# Sequence changes in a helical minibinder against a DUF2789 domain-containing protein

Target, a DUF2789 domain-containing protein from an unclassified *Pseudomonas*: MDAPIHPFSEIFQQLGLNDDPVEIDRWLTTHGPLDNDVKLVDAPFWTDAQRAFLKENYIADSDWIVMIDQLNVALHEHKD

Binder, a 73-residue minibinder, as it stands at the outset: SSAEDDALQKFLKLNIPLLIKPIQLRQKEIASGKLSGRQKRRNRRIIRRTIKSLIAVIQRLIALLERKAAAAQ

Co-folded model of the target and the binder:
């Protein structure tokens, strides 16, 4: 297993958020779903530092892009 | 512990659709005819990384389920 495999929880740690699985589920339920036309980086609840991290790593071939994609899907997912 | 394993299992199961959906979306982008060659190559690289992550998550889930089955004996 040589490729960097960052678990989904690590993006929460990078954003300064609780990375416990139960707390991640709670956070996603609280802040999602975003309307389909709201881009991840444009969500109103990011701090300036969080938004900058997401924007920088979304554009580049970043090690974080896989987890950012996961976060984007998770925040746009409807869980009725 | 059993509670920790149940929480981990739920978390791994959450990861699988969150890895599959971006693959599908990026494949649709490639098929859309709207991407440049550079953008298509970028999407294919990201898809490959995402598939590697998906395989790792599935392997971890299989190992966890095997551990839980052994503990139930």
């Amino acid at each position: 297993m040589d490729a960097p495999i960052h678990p989904f929880s690590e993006i929460f740690q990078q954003l300064g958020l609780n990375d416990d699985p139960v707390e991640i589920d709670r956070w996603l339920t609280t802040h999602g779903p975003l309307d389909n036309d709201v881009k991840l980086v444009d969500a109103p609840f990011w701090t300036d530092a969080q938004r900058a991290f997401l924007k920088e790593n979304y554009i580049a071939d970043s090690d974080w892009i896989v987890m950012i994609d996961q976060l984007n899907v998770a925040l746009h997912e409807h869980k009725d | 512990s059993s509670a920790e394993d149940d929480a981990l299992q739920k978390f791994l199961k959450l990861n699988i659709p969150l890895l599959i959906k971006p693959i599908q979306l990026r494949q649709k982008e490639i098929a859309s005819g709207k991407l440049s060659g550079r953008q298509k190559r970028r999407n294919r690289r990201i898809i490959r990384r995402t598939i590697k992550s998906l395989i790792a998550v599935i392997q971890r889930l299989i190992a966890l389920l095997e551990r839980k089955a052994a503990a139930a004996q």

All structures and binding outcomes described here are computed, not measured, and whether any of these designs binds in reality is unknown.

The site on the target combines helical and loop surfaces. Phe8, Pro21, Val22, Ile24, Leu28, Ile65, Val66, Val73 and Ala74 offer greasy surface, Gln70 is polar, and Asp25, Asp61, Asp63, Asp69 and Glu77 supply negative charge. The binder meets this site with two helices. On helix 1, Phe11 rests against target Phe8, Ser9, Pro21 and Ile24, Leu18 against Phe8, Gln70, Val73 and Ala74, and Arg26 forms a salt bridge with Asp69. On helix 2, Arg42 and Arg45 pair with target Asp61, while Arg49 hydrogen-bonds to the backbone of Ser62.

Each design below is built on the template, meaning the best design so far, and is compared with it. Replacements join the template only when the design is predicted to be better.

## 1. Leucine 19 to valine, isoleucine 46 to phenylalanine

The first design carries two replacements, leucine 19 to valine on helix 1 and isoleucine 46 to phenylalanine on helix 2. In the template, Leu19 lies against target Gln70 and Ile46 against target Ile65.

With both replacements, binding is predicted to come out far weaker than for the template, which stays unchanged. The model no longer places either new side chain reliably, so there are no contacts to compare. A likely reason is size: valine is smaller than leucine and phenylalanine bulkier than isoleucine. The two effects cannot be separated.

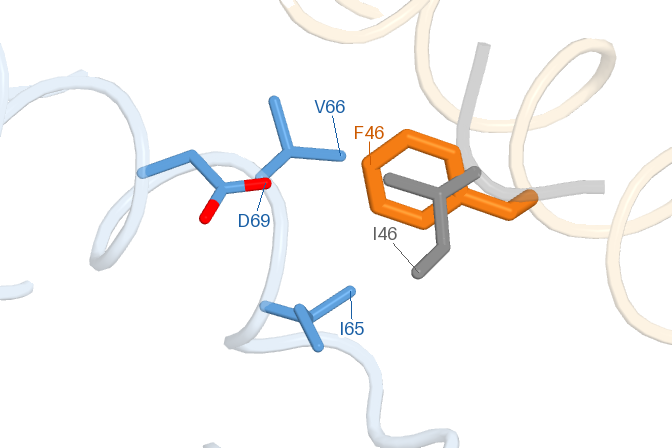
Close-up of isoleucine 46 to phenylalanine, with the old side chain in gray, the new one in orange and target residues Ile65, Val66 and Asp69 in blue. These views use one predicted model apiece and draw its polar contacts as dashes; some don't hold up in repeat predictions, and the text doesn't count them.

## 2. Leucine 14 to glutamate, arginine 26 to histidine

Both replacements are on helix 1: leucine 14 to glutamate and arginine 26 to histidine. Leu14 has no steady contact with the target, whereas Arg26 holds target Asp69 through a salt bridge.

Consider the pair together, which is predicted to worsen binding by a large margin; the template is retained. Glu14 still finds no steady partner. His26 keeps a hydrogen bond to Asp69 and lies against it, but the salt bridge is gone. Elsewhere, binder Lys21 gains a salt bridge with target Glu77, and Arg42 loses its hydrogen bond to the backbone of Ala60. Histidine is mostly uncharged at neutral pH, so a weaker hold on Asp69 may contribute, though the glutamate could also be at fault.

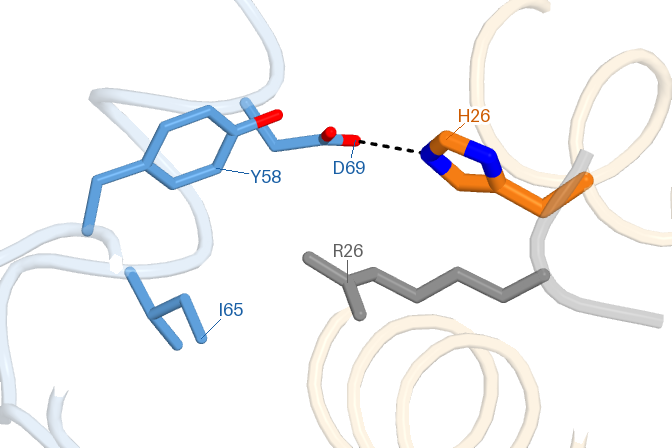
Close-up of arginine 26 to histidine, with target residues Tyr58, Ile65 and Asp69.

## 3. Proline 17 to arginine, isoleucine 46 to threonine

This design changes proline 17 to arginine on helix 1 and isoleucine 46 to threonine on helix 2. Pro17 makes no steady contact with the target, and Ile46 sits against target Ile65.

Following these two replacements, the modelled complex with the target is plainly more stable, and both enter the template. Arg17 now forms a salt bridge with target Glu77, and Thr46 keeps the contact with Ile65. Asn15 exchanges its side-chain hydrogen bond to Gln70 for one made by its own backbone, while Arg42 and Arg49 each lose a hydrogen bond to the target's loop backbone. The new pairing of opposite charges at Glu77 probably helps, but the share due to threonine is unknown.

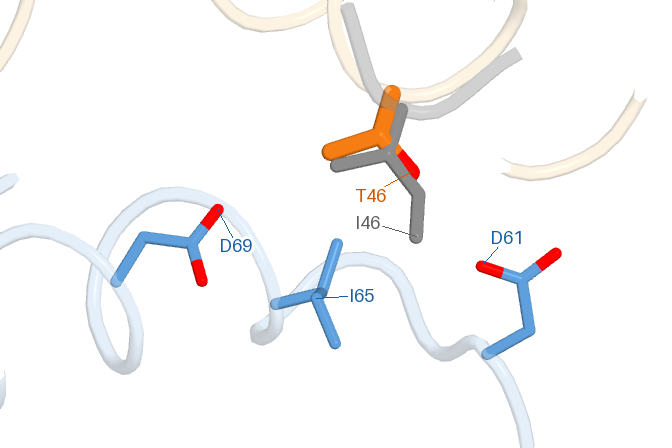
Close-up of isoleucine 46 to threonine, with target residues Asp61, Ile65 and Asp69.

## 4. Proline 22 to alanine

A single replacement on helix 1, proline 22 to alanine, is made in the updated template. Pro22 touches target Asp69 and Val73.

Computed for this replacement: tighter binding to the target, again by a plain margin, so alanine 22 is carried forward. Ala22 keeps Asp69 but gives up Val73. On helix 2, Arg49 now hydrogen-bonds to the backbone of target Ala60 and Ser62, while Arg42 gives up its salt bridge with Asp61 and rests on Ala60. The gain may come from the helix itself, since alanine suits a helix far better than proline does.

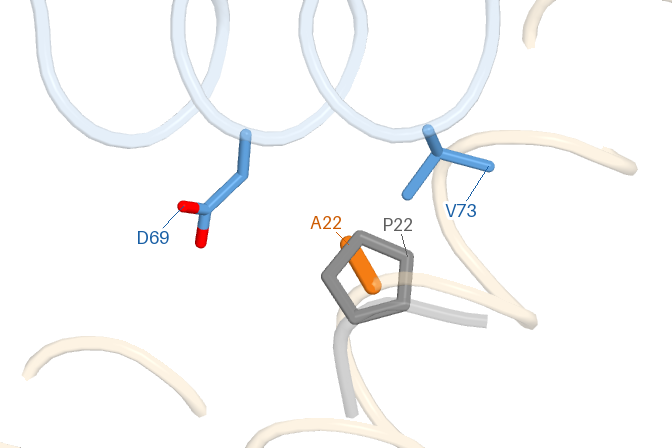
Close-up of proline 22 to alanine, with target residues Asp69 and Val73.

## 5. Asparagine 15 to proline, leucine 19 to alanine

Two helix 1 positions change here: asparagine 15 to proline and leucine 19 to alanine. Asn15 lies against target Phe8 and hydrogen-bonds to Gln70 through its backbone; Leu19 covers the same Gln70.

With these replacements, binding is expected to be far weaker than for the template, which stands. Pro15 has only marginal contact with Phe8 and Gln70, and Ala19 little more with Gln70. Phe11 also loses its contact with target Phe8. Arg49 gains salt bridges with Asp61 and Asp63, evidently without making up the loss. Proline tends to disrupt a helix and alanine is much smaller than leucine, so either change could plausibly loosen this region.

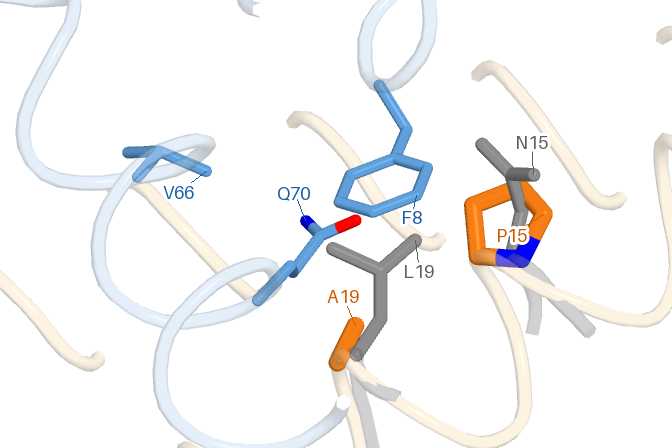
Close-up of asparagine 15 to proline and leucine 19 to alanine, with target residues Phe8, Val66 and Gln70.

## 6. Alanine 22 to arginine

Position 22 is revisited, with alanine 22 to arginine. Ala22 is a small residue resting against target Asp69.

Consider this replacement, which is predicted to worsen binding severely; alanine remains in the template. No dependable placement emerges for Arg22, so its contacts cannot be read. An arginine near an aspartate might look favorable on charge alone, which suggests that its bulk is the problem where alanine fits.

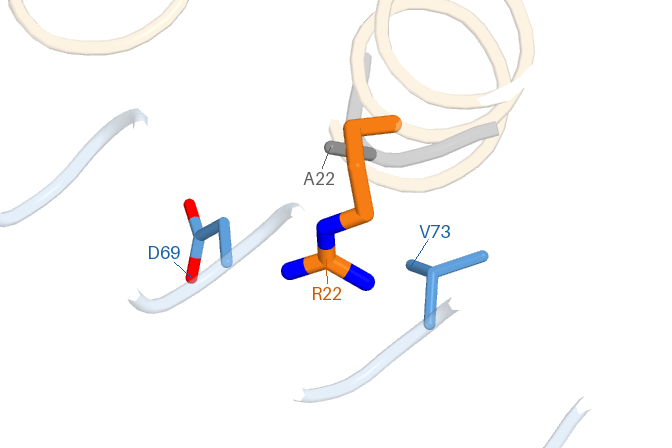
Close-up of alanine 22 to arginine, with target residues Asp69 and Val73.

## 7. Arginine 49 to phenylalanine, threonine 50 to tyrosine

Two neighbors on helix 2 become aromatic: arginine 49 to phenylalanine and threonine 50 to tyrosine. Arg49 hydrogen-bonds to the backbone of target Ala60 and Ser62, and Thr50 lies against Val66.

Following this pair of replacements, the complex with the target is predicted to be far less stable, and the template is kept. Neither aromatic side chain settles in a trustworthy position. Phenylalanine has neither the charge nor the hydrogen-bonding ability of arginine, a probable handicap beside this acidic loop, but the tyrosine may share the blame.

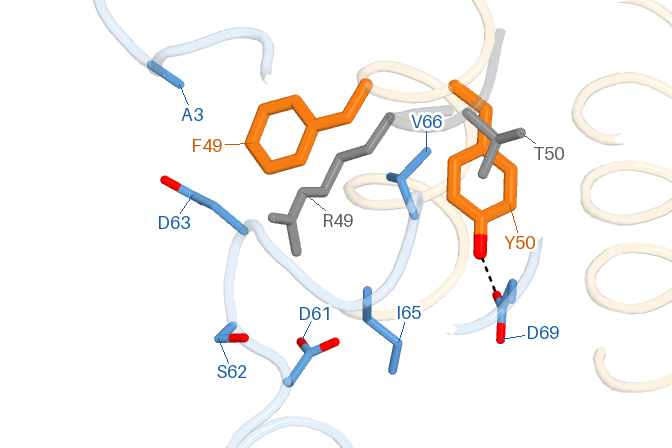
Close-up of arginine 49 to phenylalanine and threonine 50 to tyrosine, with target residues Ala3, Asp61, Ser62, Asp63, Ile65, Val66 and Asp69.

## 8. Leucine 18 to histidine, arginine 26 to valine

The replacements are leucine 18 to histidine and arginine 26 to valine, both on helix 1. Leu18 reaches target Phe8, Gln70, Val73 and Ala74; Arg26 forms the salt bridge with Asp69.

Computed for the two together: much weaker binding to the target, so neither is adopted. His18 retains only Ala74 from the old set and adds a hydrogen bond to Glu77. Val26 has no steady contact, and Ala22 also loses Asp69. The design gives up greasy contact at one position and a charge pairing at the other, and both losses probably matter.

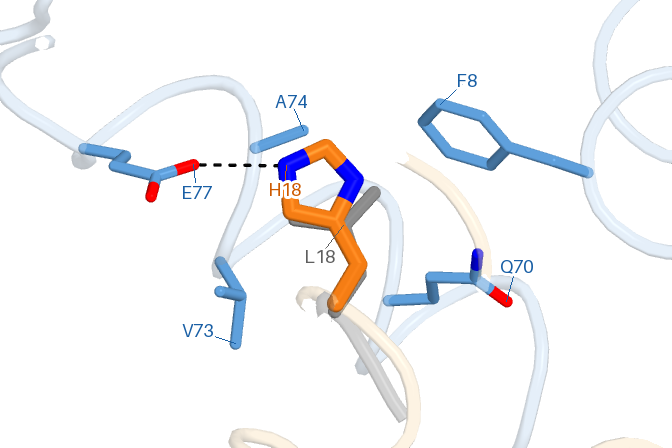
Close-up of leucine 18 to histidine, with target residues Phe8, Gln70, Val73, Ala74 and Glu77.

## 9. Arginine 42 to methionine, threonine 50 to leucine

On helix 2, arginine 42 changes to methionine and threonine 50 to leucine. Arg42 rests on target Ala60, and Thr50 on Val66.

With this pair, binding is predicted to be about equal to that of the template, which is left as it was. Met42 still covers Ala60 and Leu50 still covers Val66. Since Arg42 has no salt bridge in the template, removing its charge may cost little.

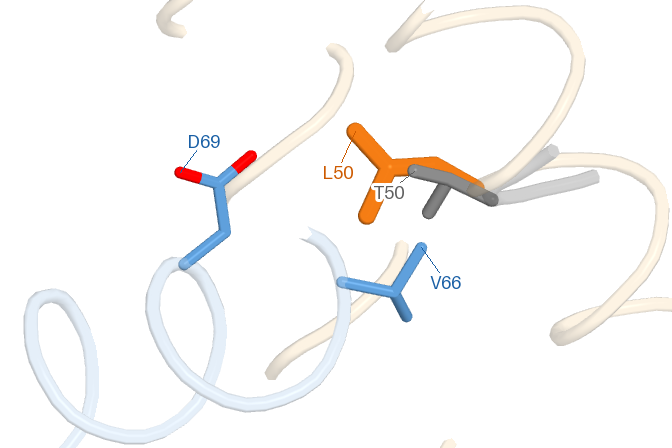
Close-up of threonine 50 to leucine, with target residues Val66 and Asp69.

## 10. Leucine 12 to methionine

This design replaces leucine 12 with methionine on helix 1. Leu12 has only a glancing contact with target His6.

Consider this replacement, which is predicted to leave binding essentially alone; leucine stays. Met12 has the same slight contact. Asn15 gains a side-chain hydrogen bond to Gln70, while Ala22 loses its contact with Asp69. Exchanging one greasy side chain for another of similar size, at the margin of the site, would be expected to change little.

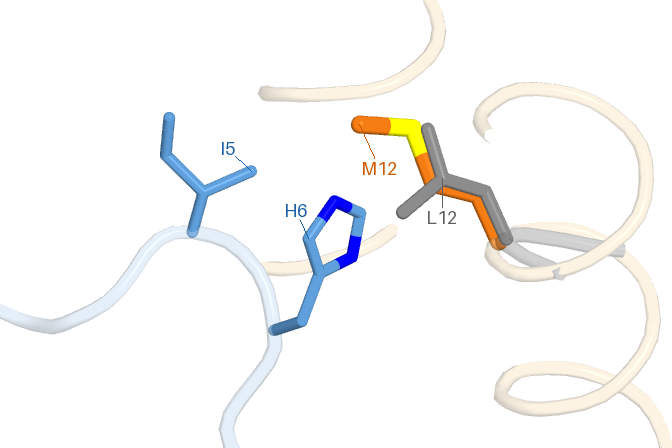
Close-up of leucine 12 to methionine, with target residues Ile5 and His6.

## 11. Leucine 14 to phenylalanine

Leucine 14 to phenylalanine is the only change. Leu14 makes slight contact with target Leu28.

Following this replacement, the modelled complex is about as stable as before, and the template does not change. Phe14 now lies firmly against Leu28, as its larger aromatic ring allows. The contacts do not show why this brings no predicted gain.

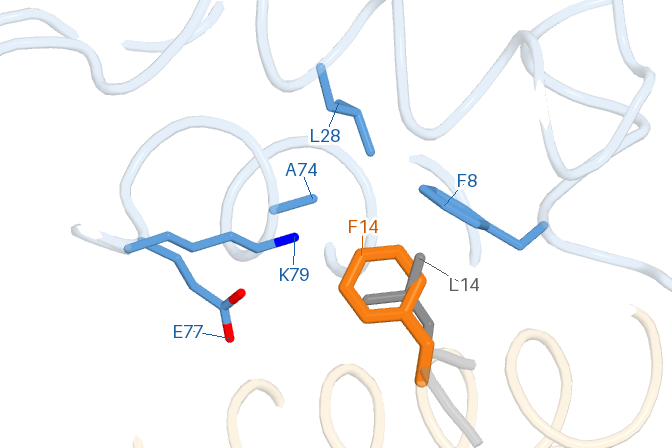
Close-up of leucine 14 to phenylalanine, with target residues Phe8, Leu28, Ala74, Glu77 and Lys79.

## 12. Asparagine 15 to methionine, threonine 46 to leucine

This design combines asparagine 15 to methionine on helix 1 with threonine 46 to leucine on helix 2. Asn15 touches target Phe8 and hydrogen-bonds to Gln70 through its backbone; Thr46 sits against Ile65.

Computed for the combination: plainly weaker binding to the target, and the template is retained. Yet Met15 keeps both contacts and adds Pro7, and Leu46 keeps Ile65. The contacts at the changed positions therefore do not explain the result. Further along helix 2, Arg42 and Arg49 both lose their contacts with Ala60, which may be part of it.

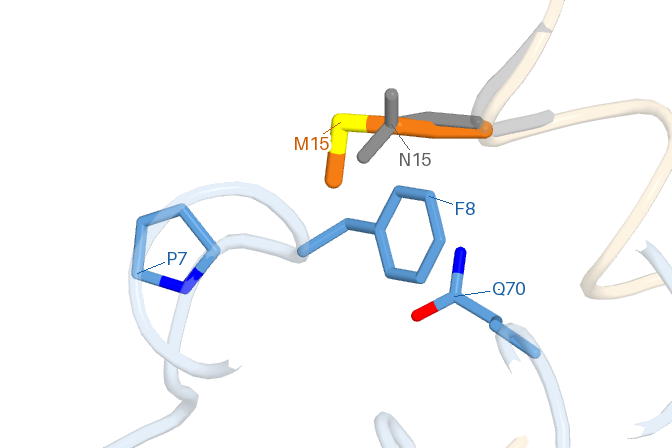
Close-up of asparagine 15 to methionine, with target residues Pro7, Phe8 and Gln70.

## 13. Threonine 50 to alanine

Position 50 is tested alone, with threonine 50 to alanine. Thr50 rests against target Val66.

With this replacement, binding is predicted to be about equal to that of the template, where threonine stays. Ala50 still touches Val66. The small methyl side chain appears to be enough for this contact.

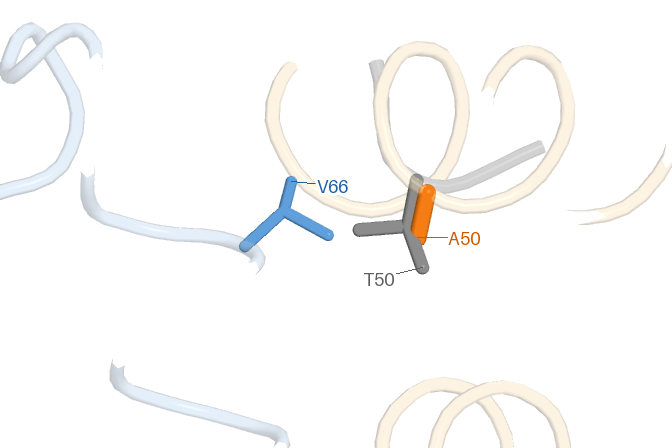
Close-up of threonine 50 to alanine, with target residue Val66.

## 14. Leucine 19 to glutamine

Leucine 19 to glutamine is likewise a single change. Leu19 covers target Gln70.

Consider this replacement, which is predicted to worsen binding plainly, leaving leucine in place. Gln19 still lies against Gln70, but the nearby backbone hydrogen bond from Asn15 to Gln70 disappears. Arg49 loses its bond to the backbone of Ala60 and gains a salt bridge with Asp61, and Arg42 moves from Ala60 to the backbone of Tyr58. Glutamine is close to leucine in length, so its polarity is the likelier cause.

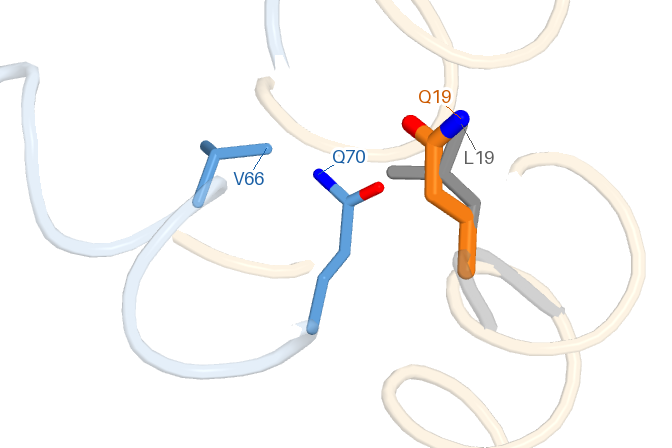
Close-up of leucine 19 to glutamine, with target residues Val66 and Gln70.

## 15. Leucine 18 to proline, leucine 25 to valine

Helix 1 takes leucine 18 to proline and leucine 25 to valine. Leu18 spans target Phe8, Gln70, Val73 and Ala74, while Leu25 only grazes Val73.

Following these replacements, the complex is predicted to be far less stable, and the template holds. The binder shifts on the target. Pro18 keeps only Gln70 and Val73, Val25 has no steady contact, and Phe11 loses Phe8, Pro21 and Ile24. New contacts, including a salt bridge from Lys13 to target Asp25, do not compensate. Proline's tendency to break helices is a reasonable explanation, although valine 25 is not excluded.

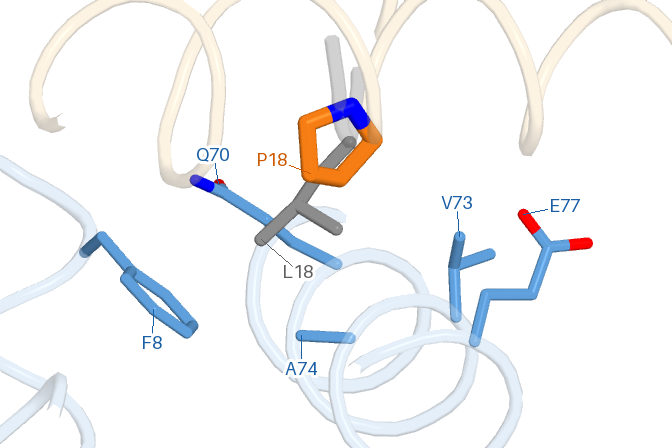
Close-up of leucine 18 to proline, with target residues Phe8, Gln70, Val73, Ala74 and Glu77.

## 16. Leucine 8 to tyrosine

Near the start of helix 1, leucine 8 is replaced by tyrosine. Leu8 lies against target His6.

Computed for this replacement: practically unaltered binding to the target, so leucine is kept. Tyr8 has no steady contact, which suggests that the one with His6 contributes little.

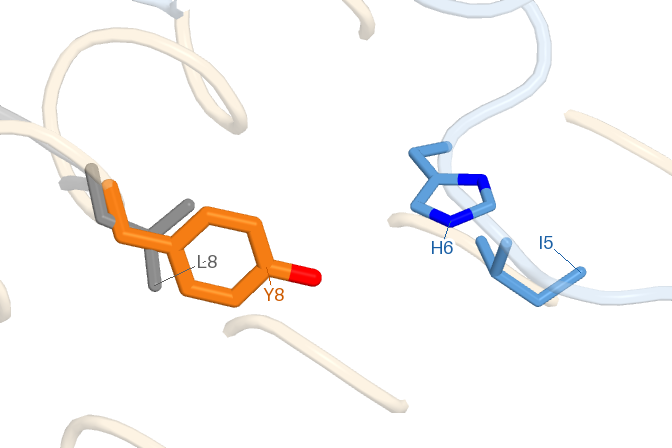
Close-up of leucine 8 to tyrosine, with target residues Ile5 and His6.

## The best design and what the target wants

The best design is the one reached with proline 22 to alanine. It differs from the starting binder by arginine 17, alanine 22 and threonine 46, and is predicted to bind far better.

Final binder sequence: SSAEDDALQKFLKLNIRLLIKAIQLRQKEIASGKLSGRQKRRNRRTIRRTIKSLIAVIQRLIALLERKAAAAQ

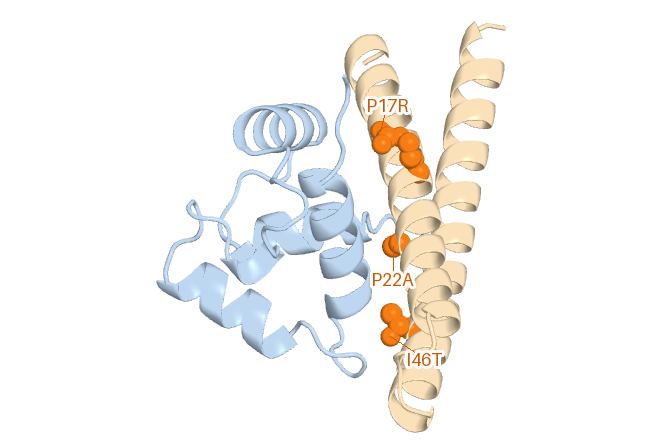
The whole final complex, with the target in pale blue, the binder in pale orange and the side chains that differ from the start shown as orange spheres.

The predictions favor a greasy core on helix 1. Phe11 and Leu18 cover target Phe8 and its neighbors, and Leu19 covers Gln70. At position 19, glutamine alone is predicted to weaken binding, and valine and alanine appear only in poor combinations. Histidine and proline at position 18 also fare badly, each with a second change present. Position 22 calls for a small residue: alanine is favored over proline, and arginine is strongly disfavored.

Charge matters around this core. Arginine 26 suits target Asp69, and both designs that replace it do much worse, though neither isolates it. Arginine 17 opposite Glu77 and arginine 49 at the acidic loop also look worth keeping, with the same reservation. Position 46 accepts threonine in a favorable pair, while phenylalanine and leucine occur only in unfavorable ones.

Other positions are more forgiving. Position 50 tolerates alanine and, alongside methionine 42, leucine; positions 8 and 12 each tolerate the one change tried. Position 14 accepts phenylalanine, but glutamate there is in doubt. The predictions advise against proline within helix 1 at positions 15 and 18, bulk at position 22, and the loss of positive charge facing the target's acidic residues.